An aspartate sets its negative charge beside a patch of leucine, valine and phenylalanine side chains on this target, a PIN domain-containing protein from Artemia franciscana. The binder is a nanobody with three binding loops, CDR1 to CDR3.

Target sequence: MDLLALDIVFDTNILLKHHLQGLWKLREMAERTVVKMTFLIPQIVLTELHHFSDPELEVFARKARKYIQVLENKGTGLVIETPQDAEQANSLFESKLNDDEILKCCLLMKQRGKDVVLFSDDHMLLIKARIYSLKAFQRRTLP

Starting nanobody: QVQLQESGGGLVQAGGSLRLSCAASGNPDDIYIAGWYRQAPGKEREFVAAITWDGRTNYADSVKGRFTISRDNAKNTVYLQMNSLKPEDTAVYYCASLFQQYWGQGTQVTVSS

Backbone model:
Amino acid sequence: MDLLALDIVFDTNILLKHHLQGLWKLREMAERTVVKMTFLIPQIVLTELHHFSDPELEVFARKARKYIQVLENKGTGLVIETPQDAEQANSLFESKLNDDEILKCCLLMKQRGKDVVLFSDDHMLLIKARIYSLKAFQRRTLP
Amino acid sequence: QVQLQESGGGLVQAGGSLRLSCAASGNPDDIYIAGWYRQAPGKEREFVAAITWDGRTNYADSVKGRFTISRDNAKNTVYLQMNSLKPEDTAVYYCASLFQQYWGQGTQVTVSS
């Protein structure tokens, strides 16, 4: 039985809206179907999760950070982009926009032969991903 | 929202064939991995086959070589061609959009001896 191995990248907004715990449960269900998924957290997404000034957004950001720590402690299924990889990804093209840093993270992994899928509800980020031939899907609000 | 509707189930003799269809409606760009599952009476739901947006496939060992999953992105439809059917294949077959957690209502497949 061949596993379908995917690197899954979420933009920050997806992690705020959909709660990482719920997304992790979906991953566990998919792995029972012989699909191996690794959640890849770009450095810029982690940075954004630490810098919300709105108290309501900070509550959701804190929950996301806590779940990232829990999942990192499991030692499988979630990977945080290293600073070294983020620096290498920044050499792919010039831009300091947060969306472009997410794209560079995805592009570096694709360049290394990984199957990368980006989930976002940001229309502009989805357009940019398609320009670079990245597989990107909108993650709609679930029940 | 995405809605999934299975069709093509029925009664068939052992050794026969059926083709199941799963039509997706709503926002079809939301389906990136589709799959078929089945559940026989008194058993847990089990994986049958999956297909990615770009046509890569995977199968449960019990159906390899007999079942073929395919998709027609223009029609937003996923198919399961079931050949050389056995009584052990008797189950309700469900279509699913993996990771998005959309499920169909199921279609009954009954394989008689």
């Amino acid at each position: 039985m061949d596993l379908l191995a995917l690197d899954i990248v979420f933009d920050t907004n997806i992690l705020l809206k959909h709660h990482l715990q719920g997304l992790w449960k979906l991953r566990e269900m998919a792995e029972r179907t012989v699909v191996k998924m690794t959640f890849l957290i770009p450095q810029i997404v982690l940075t954004e999760l630490h810098h919300f000034s709105d108290p309501e957004l900070e509550v959701f950001a804190r929950k996301a950070r806590k779940y990232i720590q829990v999942l990192e402690n499991k030692g499988t299924g979630l990977v945080i982009e290293t600073p070294q990889d983020a620096e290498q990804a920044n050499s792919l093209f010039e831009s300091k926009l947060n969306d472009d840093e997410i794209l560079k993270c995805c592009l570096l992994m694709k360049q290394r032969g990984k199957d990368v899928v980006l989930f976002s509800d940001d229309h502009m980020l989805l357009i940019k991903a398609r320009i670079y031939s990245l597989k990107a899907f909108q993650r709609r609000t679930l029940p | 929202q995405v809605q999934l509707q299975e069709s093509g189930g029925g009664l068939v003799q052992a050794g026969g064939s059926l083709r199941l269809s799963c039509a997706a409606s709503g926002n079809p760009d939301d389906i990136y991995i589709a799959g078929w599952y089945r559940q026989a009476p008194g058993k847990e739901r089990e994986f049958v086959a999956a297909i990615t947006w770009d046509g890569r496939t995977n199968y449960a060992d019990s159906v390899k070589g007999r079942f073929t999953i395919s998709r027609d992105n223009a029609k937003n439809t996923v198919y399961l061609q079931m050949n050389s059917l056995k009584p052990e294949d008797t189950a309700v077959y469900y279509c699913a959009s993996l990771f998005q957690q959309y499920w169909g209502q199921g279609t009954q497949v009954t394989v008689s001896s």

Numbering runs sequentially along each chain, not by an antibody scheme. Every structure and every change in binding described here is a computed prediction, and none is measured. Each mutant of the nanobody is compared with the parent, the best design so far.

The first mutant has threonine in place of Tyr32, phenylalanine in place of Ile33 and leucine in place of Trp53. Tyr32 rests against target Phe119 and Phe137, Ile33 grazes target Leu6 and Val35, and Trp53 covers target Leu6, Val117, Lys135 and Phe137. The set is predicted to impair binding. No reliable pose emerges, so the loss of two aromatic rings from a hydrophobic patch is only a possible cause.

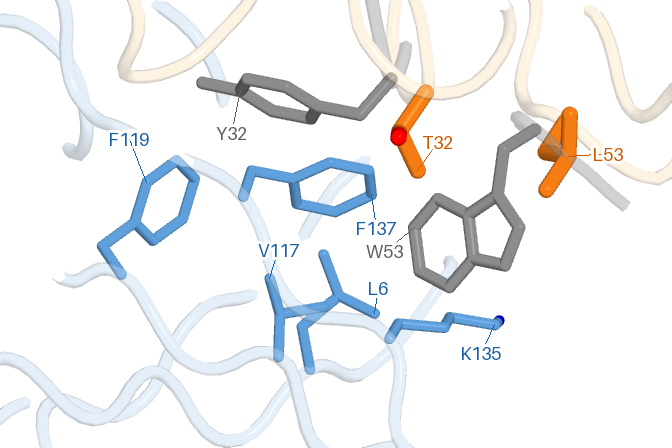
Threonine in place of Tyr32 and leucine in place of Trp53 near target Leu6 and Phe137, with old side chains gray, new ones orange and target residues blue. In every panel, a dashed line is a polar contact in that particular model; the description keeps to bonds found in a majority of the models.

Next come lysine in place of Tyr59, threonine in place of Leu98 and histidine in place of Gln100. Tyr59 and Leu98 just reach target Met1 and Thr33, respectively, while Gln100 hydrogen-bonds to target Arg139. This mutant scores level with the parent, which is kept. Its pose is uncertain, but the old contacts may contribute little.

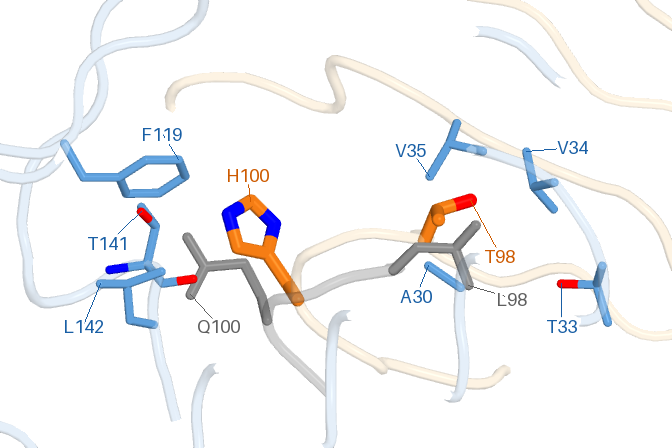
Histidine in place of Gln100 and threonine in place of Leu98, near target Thr33 and Thr141.

Serine in place of Thr52 removes a methyl group from a CDR2 residue lying against target Leu4. The mutation is predicted to be tolerated, without gain, and is not kept. There is no dependable pose, though the methyl appears dispensable.

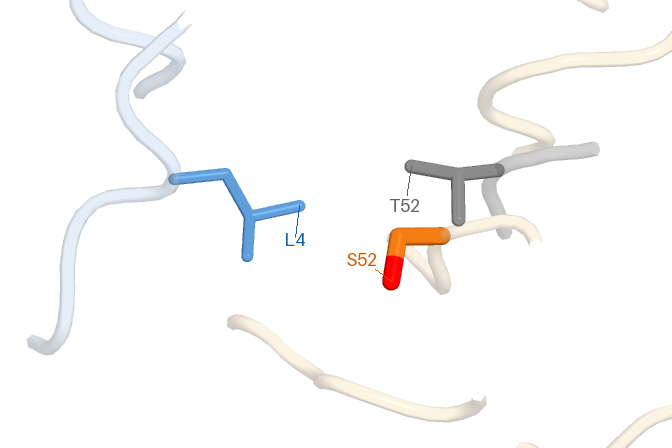
Serine in place of Thr52, beside target Leu4.

The next mutant carries phenylalanine in place of Asp29, valine in place of Asn58 and leucine in place of Phe99. Asp29 brushes target Phe137, Asn58 meets target Met1 and Val34, and Phe99 sits among target Phe10, Leu26, Met37 and Phe119. The combination is predicted to improve binding greatly and becomes the parent.

The nanobody shifts. Its Phe29 lies against target Phe119 and Phe137, Val58 against target Asp2, Leu4 and Val34, and Leu99 against target Leu6 and Val35. Binder Tyr32 leaves target Phe119 for Leu6 and a hydrogen bond to Asp115, and binder Asn27 reaches target Thr141. The salt bridge from binder Asp30 to target Arg140 disappears, as does the contact of binder Tyr37 with target Thr33. An aromatic ring plausibly suits two phenylalanines better than a carboxylate does, but no single mutation can take the credit.

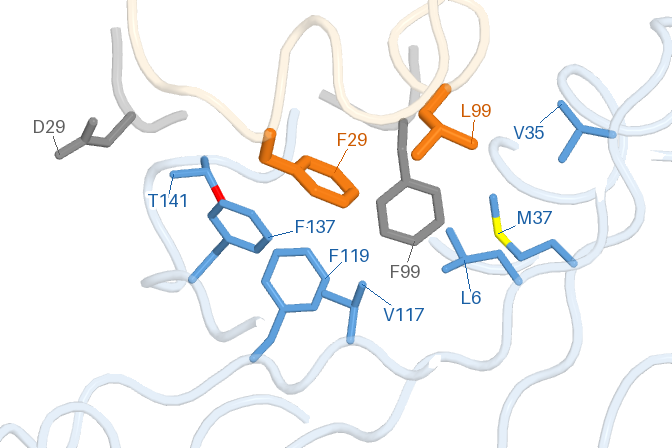
Leucine in place of Phe99 and phenylalanine in place of Asp29, with target Leu6, Val35, Phe119 and Phe137.

Tryptophan in place of Tyr32 enlarges a CDR1 residue that now touches target Leu6, Val117, Lys135 and Phe137 and hydrogen-bonds to Asp115. The mutant scores far below the parent. In a shifted pose, the tryptophan contacts target Leu26, Met37, Leu142 and Pro143 and bonds to the Thr141 backbone, while binder Phe29 loses target Phe119. Probably the larger ring, which lacks tyrosine's hydroxyl, cannot fill the same niche.

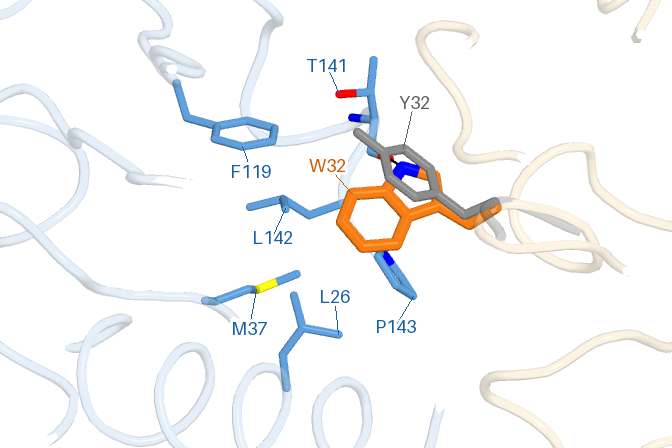
Tryptophan in place of Tyr32 near target Leu26, Met37 and Pro143, with the old binder laid onto the new pose.

In CDR3, lysine in place of Gln100 replaces a residue that only skims target Thr141 and Pro143. The mutation is predicted to be advantageous and is carried forward. Lys100 hydrogen-bonds to the backbone of target Thr141, which may help anchor the loop near the end of the target chain.

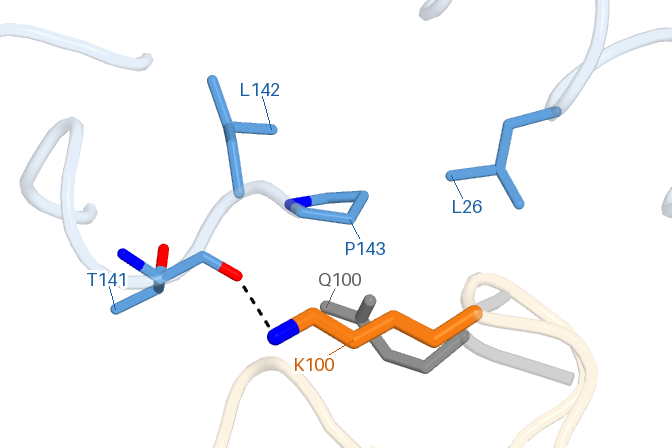
Lysine in place of Gln100, beside target Thr141 and Pro143.

Glutamine in place of Lys100 is then paired with proline in place of Gln101. Lys100 holds that backbone bond, and Gln101 leans on target Met29 and Ala30. Predicted binding is about unchanged, and the parent stays. Gln100 now rests on target Pro143, and Pro101 on target Met29 and Thr33, so new packing may offset the lost bond.

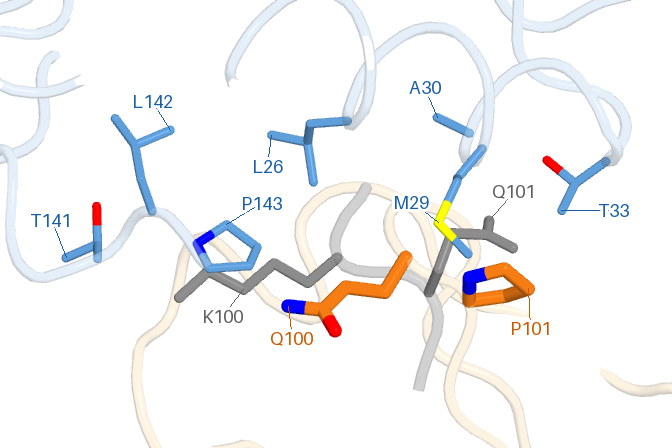
Proline in place of Gln101 and glutamine in place of Lys100, with target Met29, Thr33 and Pro143.

Another mutant combines serine in place of Ile33, valine in place of Leu98 and valine in place of Gln101. Ile33 nestles against target Leu4, Leu6 and Val35, Leu98 against target Val35, and Gln101 against target Met29 and Ala30. Together they are predicted to be severely damaging. Ser33 scarcely reaches target Val35, whereas Val98 contacts target Thr33 and Val35, and Val101 keeps target Met29. Lost hydrophobic contact at binder position 33 is the likeliest cause, although it is not tested alone.

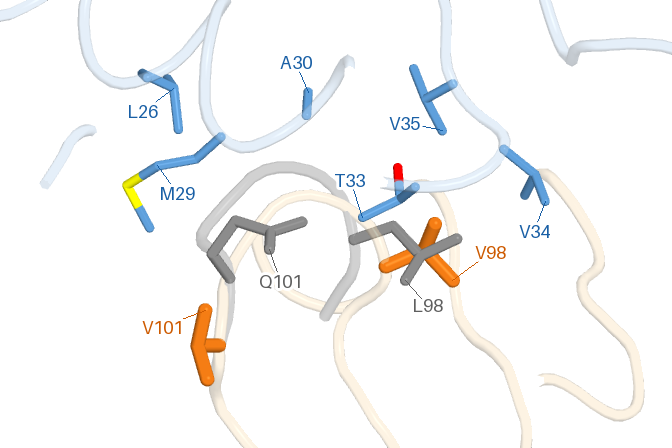
Valine in place of both Leu98 and Gln101, near target Met29, Thr33 and Val35.

Histidine in place of Tyr32 comes with leucine in place of Tyr59 and glutamate in place of Leu99. Tyr32 links target Asp115 to the hydrophobic patch, Tyr59 grazes target Met1, and Leu99 covers target Leu6 and Val35. This mutant scores far below the parent and has no trustworthy pose. A charge on a nonpolar surface could be costly, as could the loss of tyrosine's hydrogen bond.

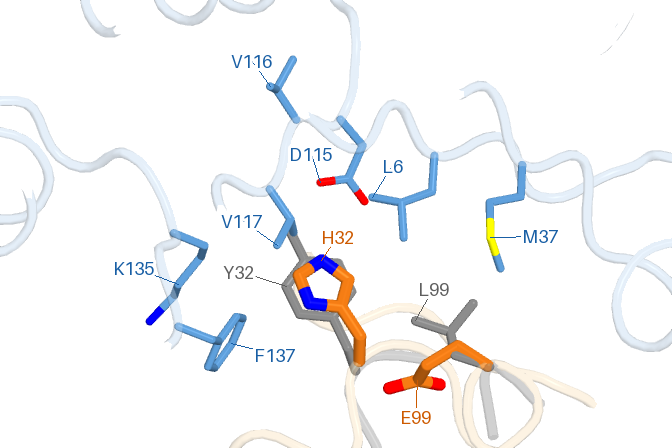
Histidine in place of Tyr32 and glutamate in place of Leu99, laid onto the parent's pose near target Leu6, Asp115 and Phe137.

The following mutant has phenylalanine in place of Asn27, tyrosine in place of Ile51 and valine in place of Thr52. Asn27 contacts target Thr141, while Thr52 and, faintly, Ile51 touch target Leu4. The mutations are predicted to impair binding sharply. Two bulkier side chains might disturb the loops, but without a reliable pose the contacts offer no explanation.

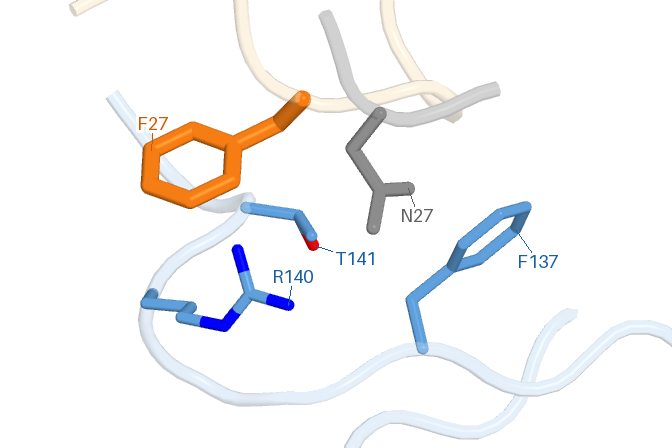
Phenylalanine in place of Asn27, near target Phe137, Arg140 and Thr141.

Phenylalanine in place of Asn27 is also tried with leucine in place of Arg56 and leucine in place of Val58. Asn27 meets target Thr141, Arg56 forms a salt bridge with target Asp115 and bonds to the Ala5 backbone, and Val58 touches target Met1, Asp2, Leu4 and Val34. The result scores far below the parent, with an uncertain pose. Phe27 is common to this mutant and the previous one, which makes it suspect, but either leucine could also be responsible.

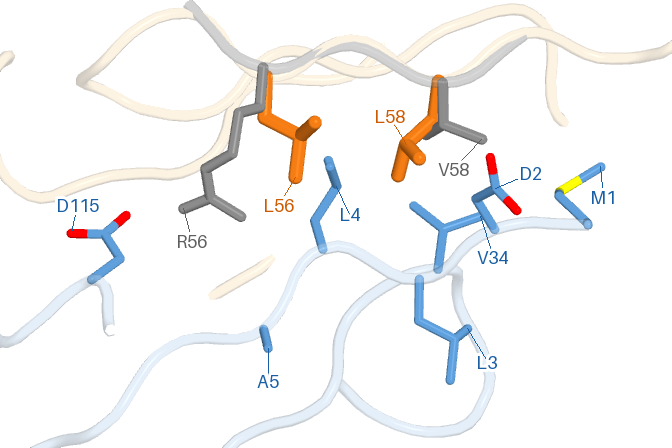
Leucine in place of both Val58 and Arg56, laid onto the parent's pose near target Leu4, Val34 and Asp115.

Glycine in place of Gln101 removes the side chain resting on target Met29 and Ala30. The mutation is predicted to be tolerated, with no advantage, so the parent stands. Gly101 hardly touches target Met29, suggesting that this contact is worth little.

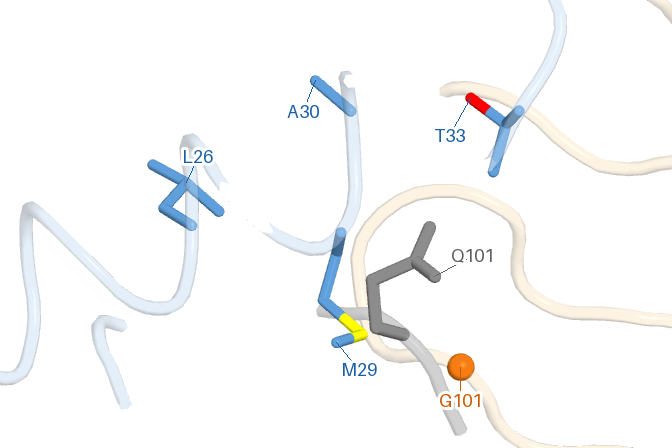
Glycine in place of Gln101, beside target Met29 and Ala30.

Serine in place of Thr52 returns on the current parent, where the threonine still lies against target Leu4. It scores about the same and is not adopted. The serine makes only glancing contact with target Leu4 and Asp115, so the methyl again seems unimportant.

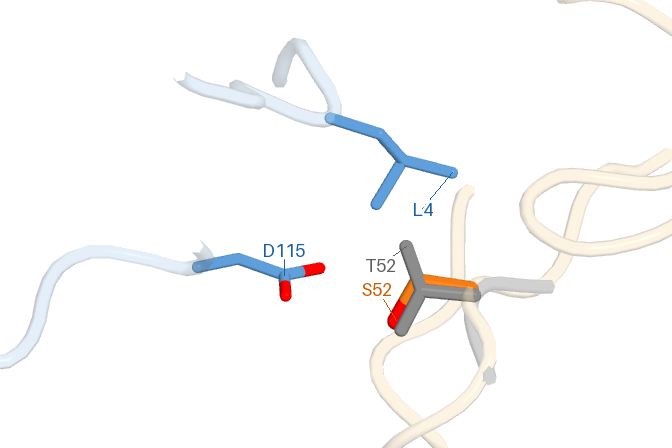
Serine in place of Thr52, with target Leu4 and Asp115.

Serine in place of Thr52 is then joined by isoleucine in place of Asp54. Thr52 touches target Leu4, and Asp54 sits near target Asp115, which is also negative. The pair is predicted to improve binding and becomes the parent. Ser52 hydrogen-bonds to target Asp115, and Ile54 lies against it. Binder Arg56 gives up its salt bridge and its bond to target Ala5 for the target Gly113 backbone, while binder Phe29 gains target Leu26. Since serine alone is neutral, the gain probably comes from removing charge repulsion, perhaps helped by the new serine bond.

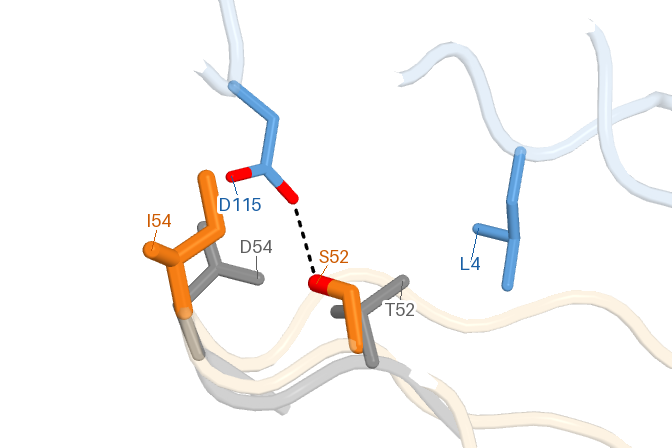
Serine in place of Thr52 and isoleucine in place of Asp54, with target Leu4 and Asp115.

A further mutant has aspartate in place of Phe29, aspartate in place of Ile54 and leucine in place of Gln101. Phe29 contacts target Leu26, Phe119 and Phe137, Ile54 meets target Asp115, and Gln101 meets target Met29. The set is predicted to be very damaging. Asp29 retains only target Phe137, and Asp54 again faces a like charge. Binder Ser52 loses its hydrogen bond, although Arg56 recovers its salt bridge. Leu101 keeps target Met29, so the two aspartates are the probable cause, in unknown shares.

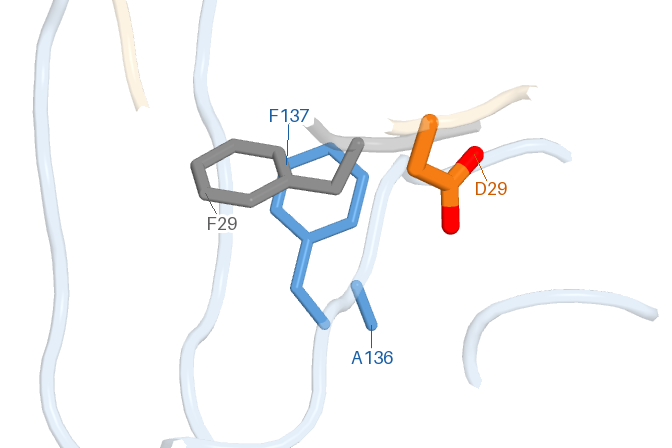
Aspartate in place of Phe29 near target Ala136 and Phe137, with the old binder laid onto the new pose.

The best design overall carries Phe29, Ser52, Ile54, Val58, Leu99 and Lys100. It scores far above the starting nanobody, and its interface is predicted with confidence.

Final nanobody: QVQLQESGGGLVQAGGSLRLSCAASGNPFDIYIAGWYRQAPGKEREFVAAISWIGRTVYADSVKGRFTISRDNAKNTVYLQMNSLKPEDTAVYYCASLLKQYWGQGTQVTVSS

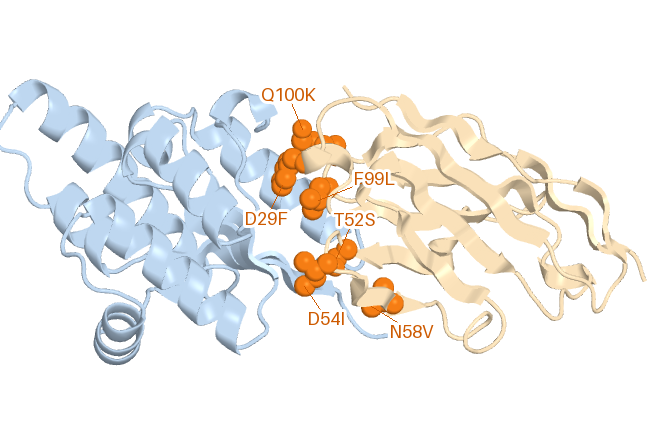
The final complex, with the target pale blue, the binder pale orange and side chains that differ from the start as orange spheres.

The predictions favor a binder that covers the target's hydrophobic strands and offers hydrogen bonds to its Asp115. In CDR1, that means an aromatic ring at position 29 against target Phe119 and Phe137, tyrosine at 32 reaching target Asp115, and an aliphatic side chain at 33 on target Leu6 and Val35. Binder Leu99 and Val58 extend the nonpolar cover, though of these five positions only 32 is tested alone. Near target Asp115, the favored pairing is a small hydroxyl at binder position 52 with an uncharged side chain at 54. Binder Lys100 can bond to the target backbone, while position 101 accepts even glycine.

The predictions argue against tryptophan at binder position 32. Less directly, since these mutations come in groups, they also disfavor acidic residues at 29, 54 and 99, serine at 33 and phenylalanine at 27.